Side-chain swaps in a nanobody against an Spx/MgsR family protein

The target was an Spx/MgsR family RNA polymerase-binding regulatory protein from the PVC group.

Target sequence: MDSTLYVIDHCTTCKKGVEFLKVHNIGYKKVSLKEKAPTLLELSSMLEFVKGDVKKLFNTSGLLYKEMNLKDKLMSMSQDEKLILLSREGMLVKRPFLLTKKGGLVGFKEKEWSSLLQSLLK

Starting nanobody, numbered sequentially along the chain: QVQLQESGGGLVQPGGSLRLSCAASGSNFKFVEVGWYRQAPGKQREQVATIIVGVYEKYADSVKGRFTISRDNAKNTVYLQMNSLKPEDTAVYYCNAVRLISRGIDEESWGQGTQVTVSS

Computed backbone of the complex, before any changes:
Amino acid sequence: MDSTLYVIDHCTTCKKGVEFLKVHNIGYKKVSLKEKAPTLLELSSMLEFVKGDVKKLFNTSGLLYKEMNLKDKLMSMSQDEKLILLSREGMLVKRPFLLTKKGGLVGFKEKEWSSLLQSLLK
Amino acid sequence: QVQLQESGGGLVQPGGSLRLSCAASGSNFKFVEVGWYRQAPGKQREQVATIIVGVYEKYADSVKGRFTISRDNAKNTVYLQMNSLKPEDTAVYYCNAVRLISRGIDEESWGQGTQVTVSS
């Protein structure tokens, strides 16, 4: 029903996403990825919105991703295992992570966010 | 259906070590998460150490560097090596395992718990 935005404090791209929603008066629930990762169902929905490209759901530039050497390990994991991993460790999730009734987006790109906004307002 | 049996708890002095074991029995399952939680009197159960999808060992900040989780797949057993124990580690320690039932649905199993007491 309502939009949900997963973020990390002190994240500049997350701040851009928050500001975008506020300027356009879009109601949303803000969730800290440090406290709670998206659920398996939320991750499955987002996977559809990114057209099955599960790598887009990962924070590939993040410290934890690099420390775990996930670039190599992901090649041997199933899609379900990748989603389970993301659901258990929010610091691996690409942020901001926005779910709405009209679609979902990972990372902040103004064109994509503007297109989704048009869908939400219509 | 999945049964988890903990062992290895006991009384130990501060600075000492204990090794907990958790044996899984029942159907052969591929667990997507296995590990240890603990609960001290009057507190909520908290995660201590888990192995997630075979690639990520997640530890609570309070135990990093002192505790090590490992598993022996041939014996369906998960271990928690606890070193440099502190009075704050006193708790009932529970084994936890999660298996995937179907897409998007998992099932948790819990052991009965084993008491760890760290006292001078």
């Amino acid at each position: 029903m309502d939009s949900t935005l997963y973020v990390i404090d002190h994240c500049t791209t997350c701040k851009k996403g928050v500001e975008f929603l506020k300027v356009h008066n879009i109601g949303y629930k803000k969730v800290s990825l440090k406290e709670k990762a998206p659920t398996l169902l939320e991750l499955s929905s987002m996977l559809e919105f990114v057209k099955g490209d599960v790598k887009k759901l990962f924070n590939t530039s993040g410290l934890l991703y690099k420390e775990m050497n996930l670039k190599d390990k992901l090649m041997s994991m199933s899609q379900d295992e990748k989603l389970i991993l993301l659901s258990r460790e929010g610091m691996l999730v690409k942020r901001p992570f926005l779910l709405t009734k009209k679609g979902g987006l990972v990372g902040f790109k103004e064109k994509e966010w503007s297109s989704l906004l048009q869908s939400l307002l219509k | 259906q999945v049964q988890l049996q903990e062992s290895g708890g006991g009384l130990v002095q501060p600075g000492g070590s204990l090794r907990l074991s958790c044996a899984a029995s029942g159907s052969n399952f591929k667990f997507v998460e296995v590990g240890w939680y603990r609960q001290a009197p009057g507190k909520q159960r908290e995660q201590v150490a888990t192995i997630i999808v075979g690639v990520y060992e997640k530890y609570a900040d309070s135990v990093k560097g002192r505790f090590t989780i490992s598993r022996d797949n041939a014996k369906n057993t998960v271990y928690l090596q606890m070193n440099s124990l502190k009075p704050e580690d006193t708790a009932v320690y529970y084994c936890n395992a999660v298996r995937l039932i179907s897409r998007g649905i998992d099932e948790e199993s819990w052991g009965q718990g084993t008491q760890v007491t760290v006292s001078s």

Nothing was measured, and every structure and outcome here came from computational prediction.

The first candidate carried V53G in CDR2, where the binder's valine had rested against the target's Glu81, Ile84 and Leu85. Following this swap, the complex showed improved predicted binding, and it became the baseline, the best design so far. Gly53 only grazed Glu81, but the binder's Val32 and Ile52 gained contact with that target residue, although two salt bridges from CDR3 were lost. The branched, nonpolar valine may have kept its neighbours from settling in.

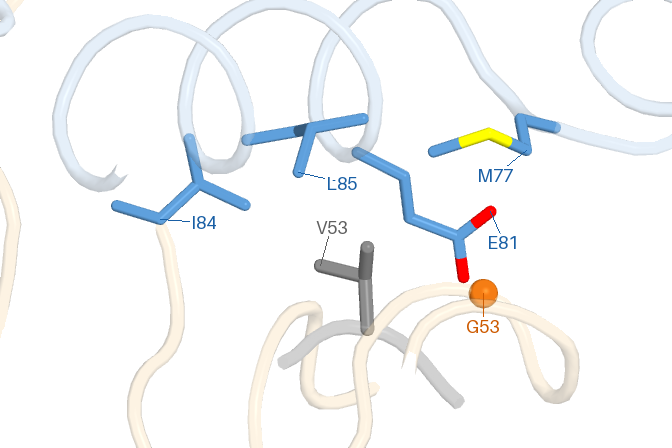
V53G beside the target's Met77, Glu81, Ile84 and Leu85, with the old side chain gray, the new one orange and target residues blue. In every panel, a dashed line is a polar contact in that particular model; the discussion ignores those that don't recur across predictions.

G53N replaced that glycine and its faint contact with the target's Glu81. The swap was expected to leave affinity intact, and the baseline stayed. Asn53 hydrogen-bonded to Glu81 and the backbone of the target's Ser76. A small polar side chain evidently fitted, but its bonds may only have replaced bonds to water.

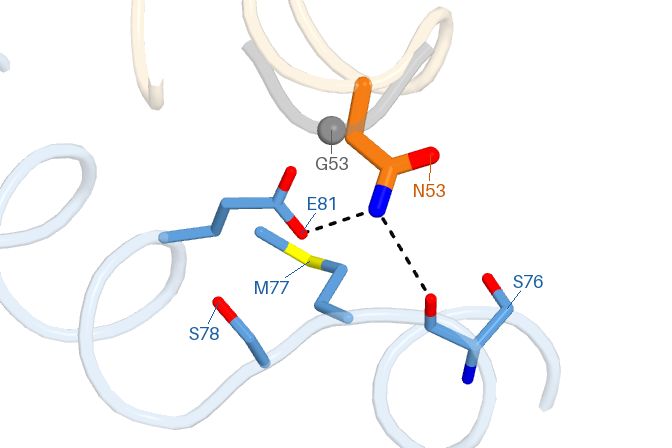
G53N with the target's Ser76, Met77, Ser78 and Glu81.

R103W changed a CDR3 arginine that now touched the target's Ser44 and formed a salt bridge with Glu48. With this swap, the model held the target about equally tightly, so it was not adopted. Trp103 lay across the target's Leu41, Ser44, Ser45 and Glu48, hydrogen-bonding to the last. Broader packing perhaps offset the lost salt bridge and a hydrogen bond lost by the binder's Gly104.

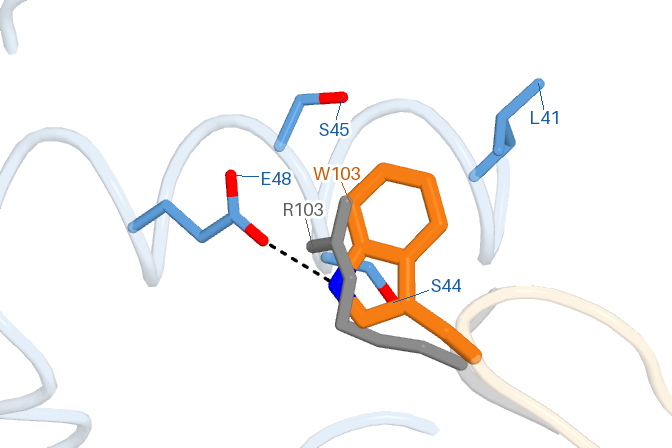
R103W with the target's Leu41, Ser44, Ser45 and Glu48.

V32G/E33A/G104T/I105Y altered CDR1 and CDR3. Val32 had covered the target's Asp80, Glu81 and Ile84, Glu33 had paired with Arg88, Gly104 had made a backbone hydrogen bond to Ser44, and Ile105 had brushed Leu40. The swaps rendered the binder far less potent in the prediction and were dropped. Thr104 reached the target's Leu41 and Tyr105 stayed marginal, while Gly32 and Ala33 kept only faint contacts. Lost CDR1 packing and charge pairing were plausible causes, though no swap was isolated.

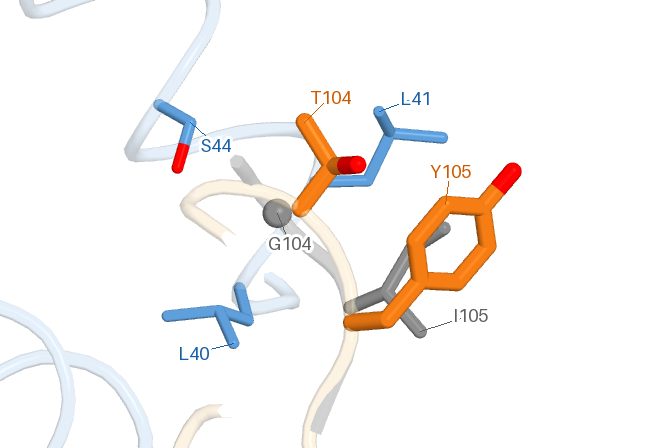
G104T/I105Y with the target's Leu40, Leu41 and Ser44.

In E33W/V55W/Y56I, the binder's Glu33 had paired with the target's Arg88, Val55 had touched Lys73 and Met77, and Tyr56 had contacted Met68, Leu85 and Glu89, hydrogen-bonding to the last. The set seemed to hurt predicted binding badly and was discarded. Trp33 lay against Arg88 and Glu89 without a salt bridge, Trp55 moved to the target's Ser76, and Ile56 took over Val55's former partners. The shift suggested that CDR2 had been displaced.

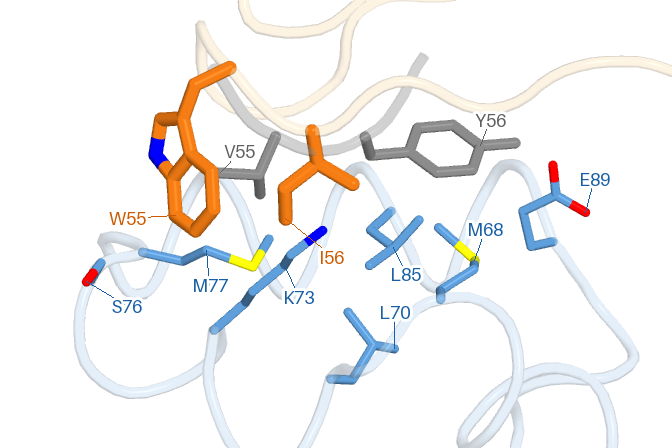
Y56I/V55W with the target's Met68, Lys73, Ser76, Met77, Leu85 and Glu89.

I52Y replaced a CDR2 isoleucine nestled against the target's Glu81, Ile84 and Leu85. The modelled complex was likely much looser than the baseline, which stood. Tyr52 touched only the target's Arg88, and the binder's Tyr56 lost its hydrogen bond to Glu89. The ring was probably too large for a site that suited a compact aliphatic group.

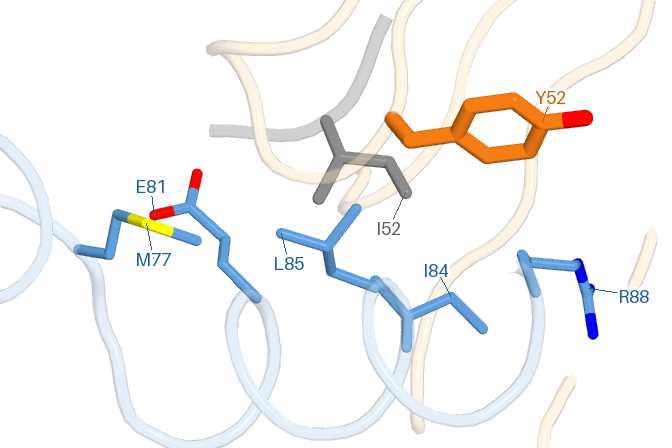
I52Y with the target's Met77, Glu81, Ile84, Leu85 and Arg88.

I105Q/D106E/E108H lay in CDR3, where Ile105 had grazed the target's Leu40, Asp106 had rested on it, and Glu108 had no lasting partner. Following these swaps, predicted binding improved, and the candidate became the baseline. Glu106 contacted the target's Ile84 and formed a salt bridge with Arg88, while Gln105 and His108 made no persistent contact. Glutamate's extra methylene probably supplied the reach, though it was not tested apart from the other two swaps.

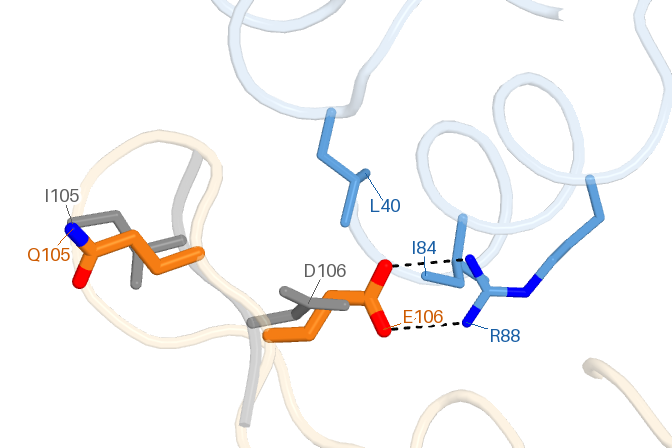
D106E/I105Q with the target's Leu40, Ile84 and Arg88.

N28V/G54D/E57I/R99Q changed four binder loop residues, none in regular contact with the target. The set was expected to leave affinity much as it was and was not kept. The replacements also stayed clear, which probably explained why even changes of charge mattered little.

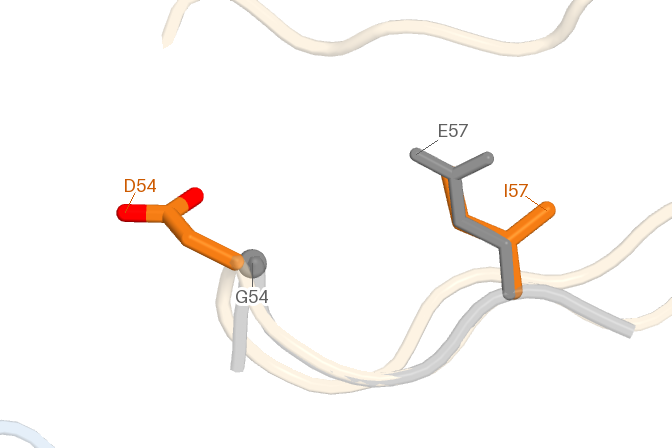
G54D/E57I, with no target residue near enough to draw.

E107R reversed the charge of a CDR3 residue with no stable target partner. The target was predicted to be held equally tightly, and the baseline stayed. Arg107 found no partner either, so being next to the binder's Glu106 apparently gave it no share in the interface.

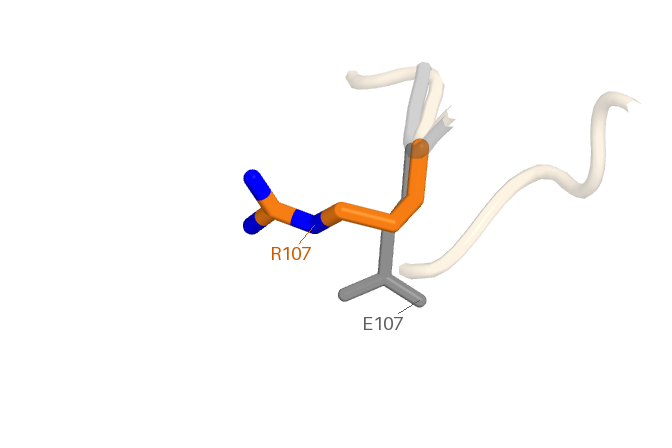
E107R, with no target residue in range.

F31I replaced a CDR1 phenylalanine that just skimmed the target's Glu81. It rendered the binder neither more nor less potent in the model and was set aside. Ile31 skimmed the same residue, suggesting that this marginal contact did not need a ring.

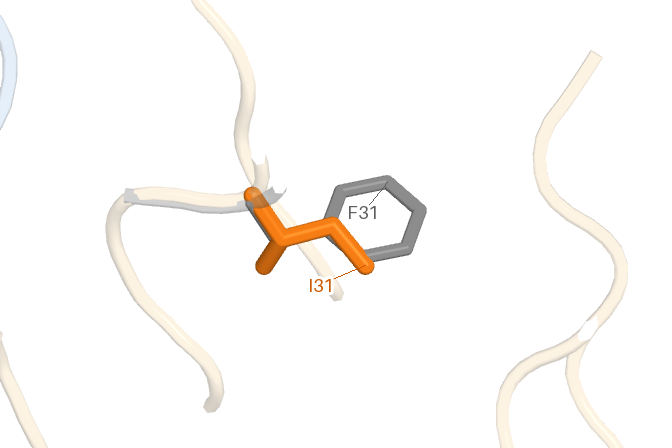
F31I, with no target residue close enough to show.

F29S removed another CDR1 ring, one with no consistent target contact. It seemed not to matter for computed binding, and the baseline was retained. Ser29 likewise stayed off the target, presumably leaving the interface undisturbed.

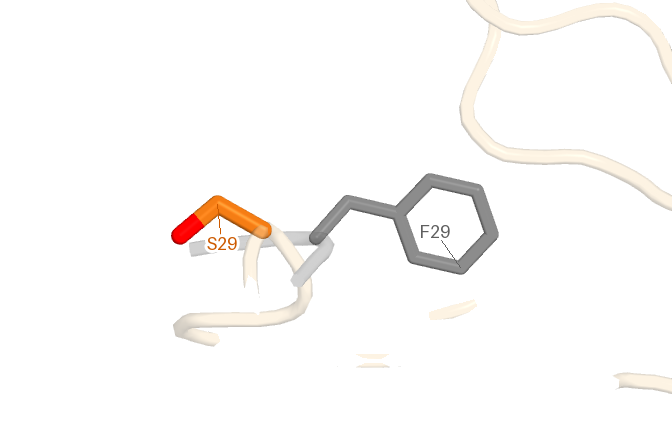
F29S, with no target residue nearby to draw.

E106Y replaced the binder glutamate that touched the target's Ile84 and paired with Arg88. The predicted complex was likely looser than the baseline, so the glutamate stayed. Tyr106 lay only against the target's Leu40. A neutral ring apparently could not make up for the charge pair.

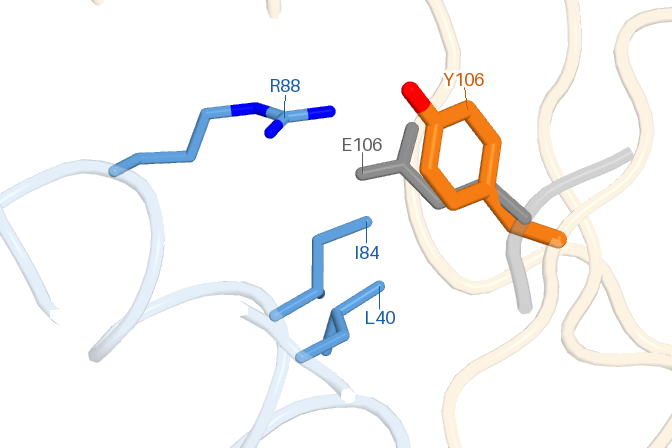
E106Y with the target's Leu40, Ile84 and Arg88.

E33G/Y56K/L100Y touched all three binding loops. Glu33 had paired with the target's Arg88, Tyr56 had contacted Met68, Leu85 and Glu89, and Leu100 had rested on Leu40 and Asp80. Following the swaps, modelled binding was severely impaired, and they were dropped. Gly33 lost contact, and Lys56 kept Met68 and Leu85 but did not pair with Glu89. Tyr100 added the target's Leu83 and a hydrogen bond to Ser44. Those gains were probably outweighed by the losses at positions 33 and 56, whose shares could not be separated.

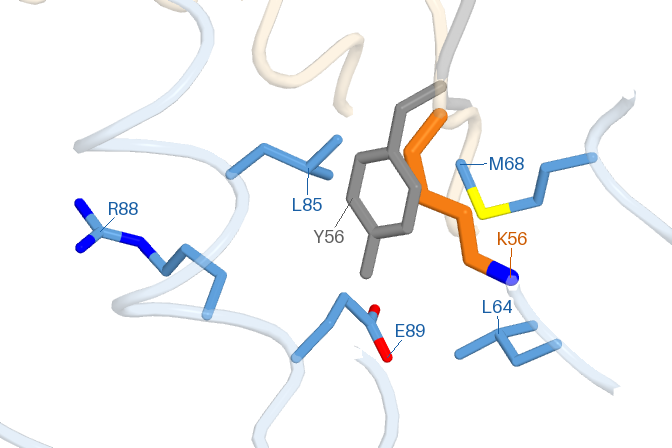
Y56K with the target's Leu64, Met68, Leu85, Arg88 and Glu89.

In F31I/E57P/R103G/G104M, the binder's Phe31 had skimmed the target's Glu81 and Glu57 had no regular partner. Arg103 had touched Leu41 and paired with Glu48, while Gly104 had grazed Leu40, Leu41 and Ser44. The set was expected to raise affinity and became the baseline. Met104 settled against the target's Leu40, Leu41, Ser44 and Leu83, whereas Ile31, Pro57 and Gly103 made only glancing contacts. The binder's Val55 also gained a backbone hydrogen bond to Lys73, and Tyr56 reached Leu70 and Leu92. Methionine covering a leucine-rich patch was the likeliest benefit, although four swaps came together.

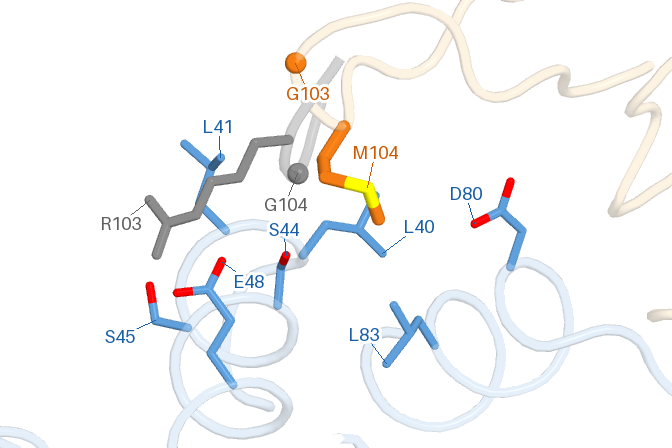
G104M/R103G with the target's Leu40, Leu41, Ser44, Glu48 and Leu83.

E106Y was then made on this baseline, where Glu106 touched the target's Leu40 and Ile84 and paired with Arg88. The target was predicted to be held far more weakly, and the swap was discarded. Tyr106 kept only Leu40, and the binder's Lys58 lost its hydrogen bond to the Arg88 backbone. Losses on two backgrounds supported the need for an acidic side chain here.

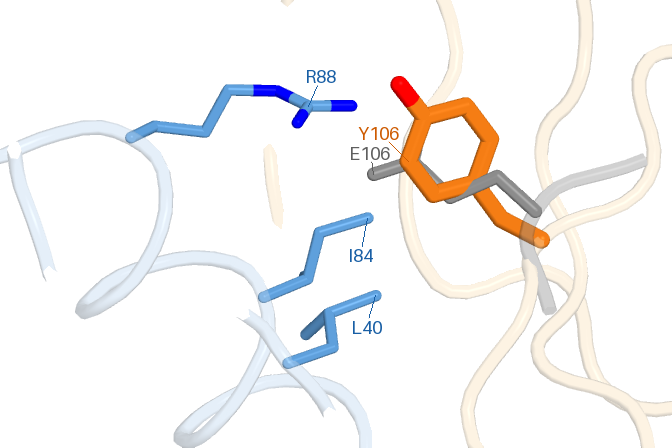
E106Y on the Met104 baseline, with the target's Leu40, Ile84 and Arg88.

M104G removed the binder methionine lying on the target's Leu40, Leu41, Ser44 and Leu83. It rendered the binder much less potent in the prediction, so Met104 stayed. Gly104 merely brushed Leu40 and Leu41, and the recent gains at the binder's Val55 and Tyr56 vanished. This single reversal suggested that Met104 both covered nonpolar surface and steadied the whole binding pose.

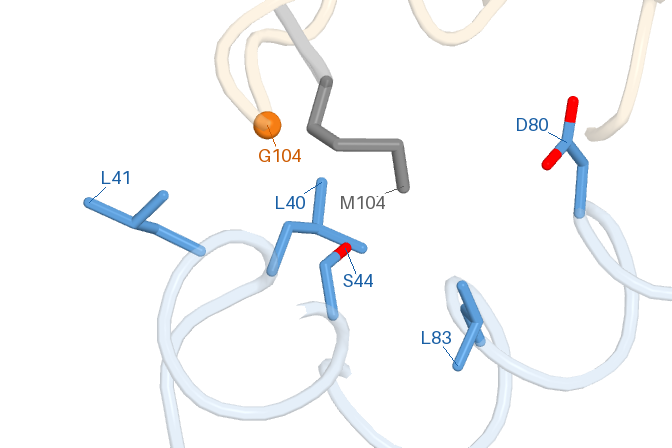
M104G with the target's Leu40, Leu41, Ser44, Asp80 and Leu83.

The best design overall carried F31I/V53G/E57P/R103G/G104M/I105Q/D106E/E108H. It was predicted to bind far better than the starting nanobody, with a confidently modelled interface.

Final sequence: QVQLQESGGGLVQPGGSLRLSCAASGSNFKIVEVGWYRQAPGKQREQVATIIGGVYPKYADSVKGRFTISRDNAKNTVYLQMNSLKPEDTAVYYCNAVRLISGMQEEHSWGQGTQVTVSS

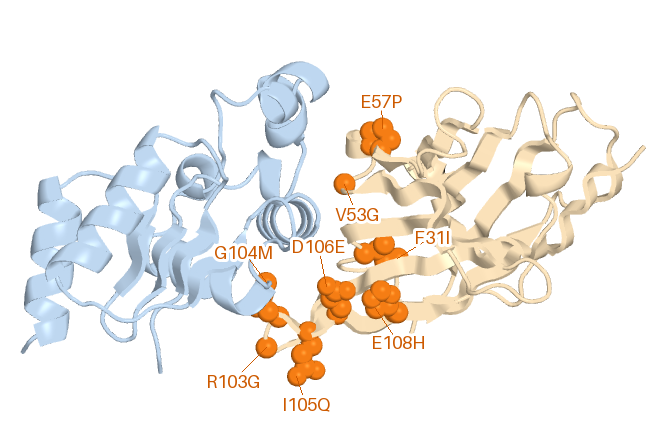
The whole final complex, with the target pale blue, the binder pale orange and side chains that differ from the start as orange spheres.

For this target, the predictions favored a compact aliphatic binder residue at 52 against the target's Ile84 and Leu85, a flexible hydrophobic one at 104 against Leu40, Leu41 and Leu83, and glutamate at 106 to reach Arg88. At 53 they preferred glycine or asparagine to valine. They also supported keeping Val32 on Ile84, Glu33 paired with Arg88, Val55 on Lys73 and Met77, and Tyr56 across Met68, Leu85 and Glu89, although these binder residues were changed only in groups. The binder's Lys58, paired with Glu89, and Leu100, on Leu40 and Asp80, completed the interface but were never tested alone. The predictions argued against tyrosine at 52 or 106, stripping the side chain from 104, and giving up the acids facing Arg88, while swaps away from the target surface offered little by themselves.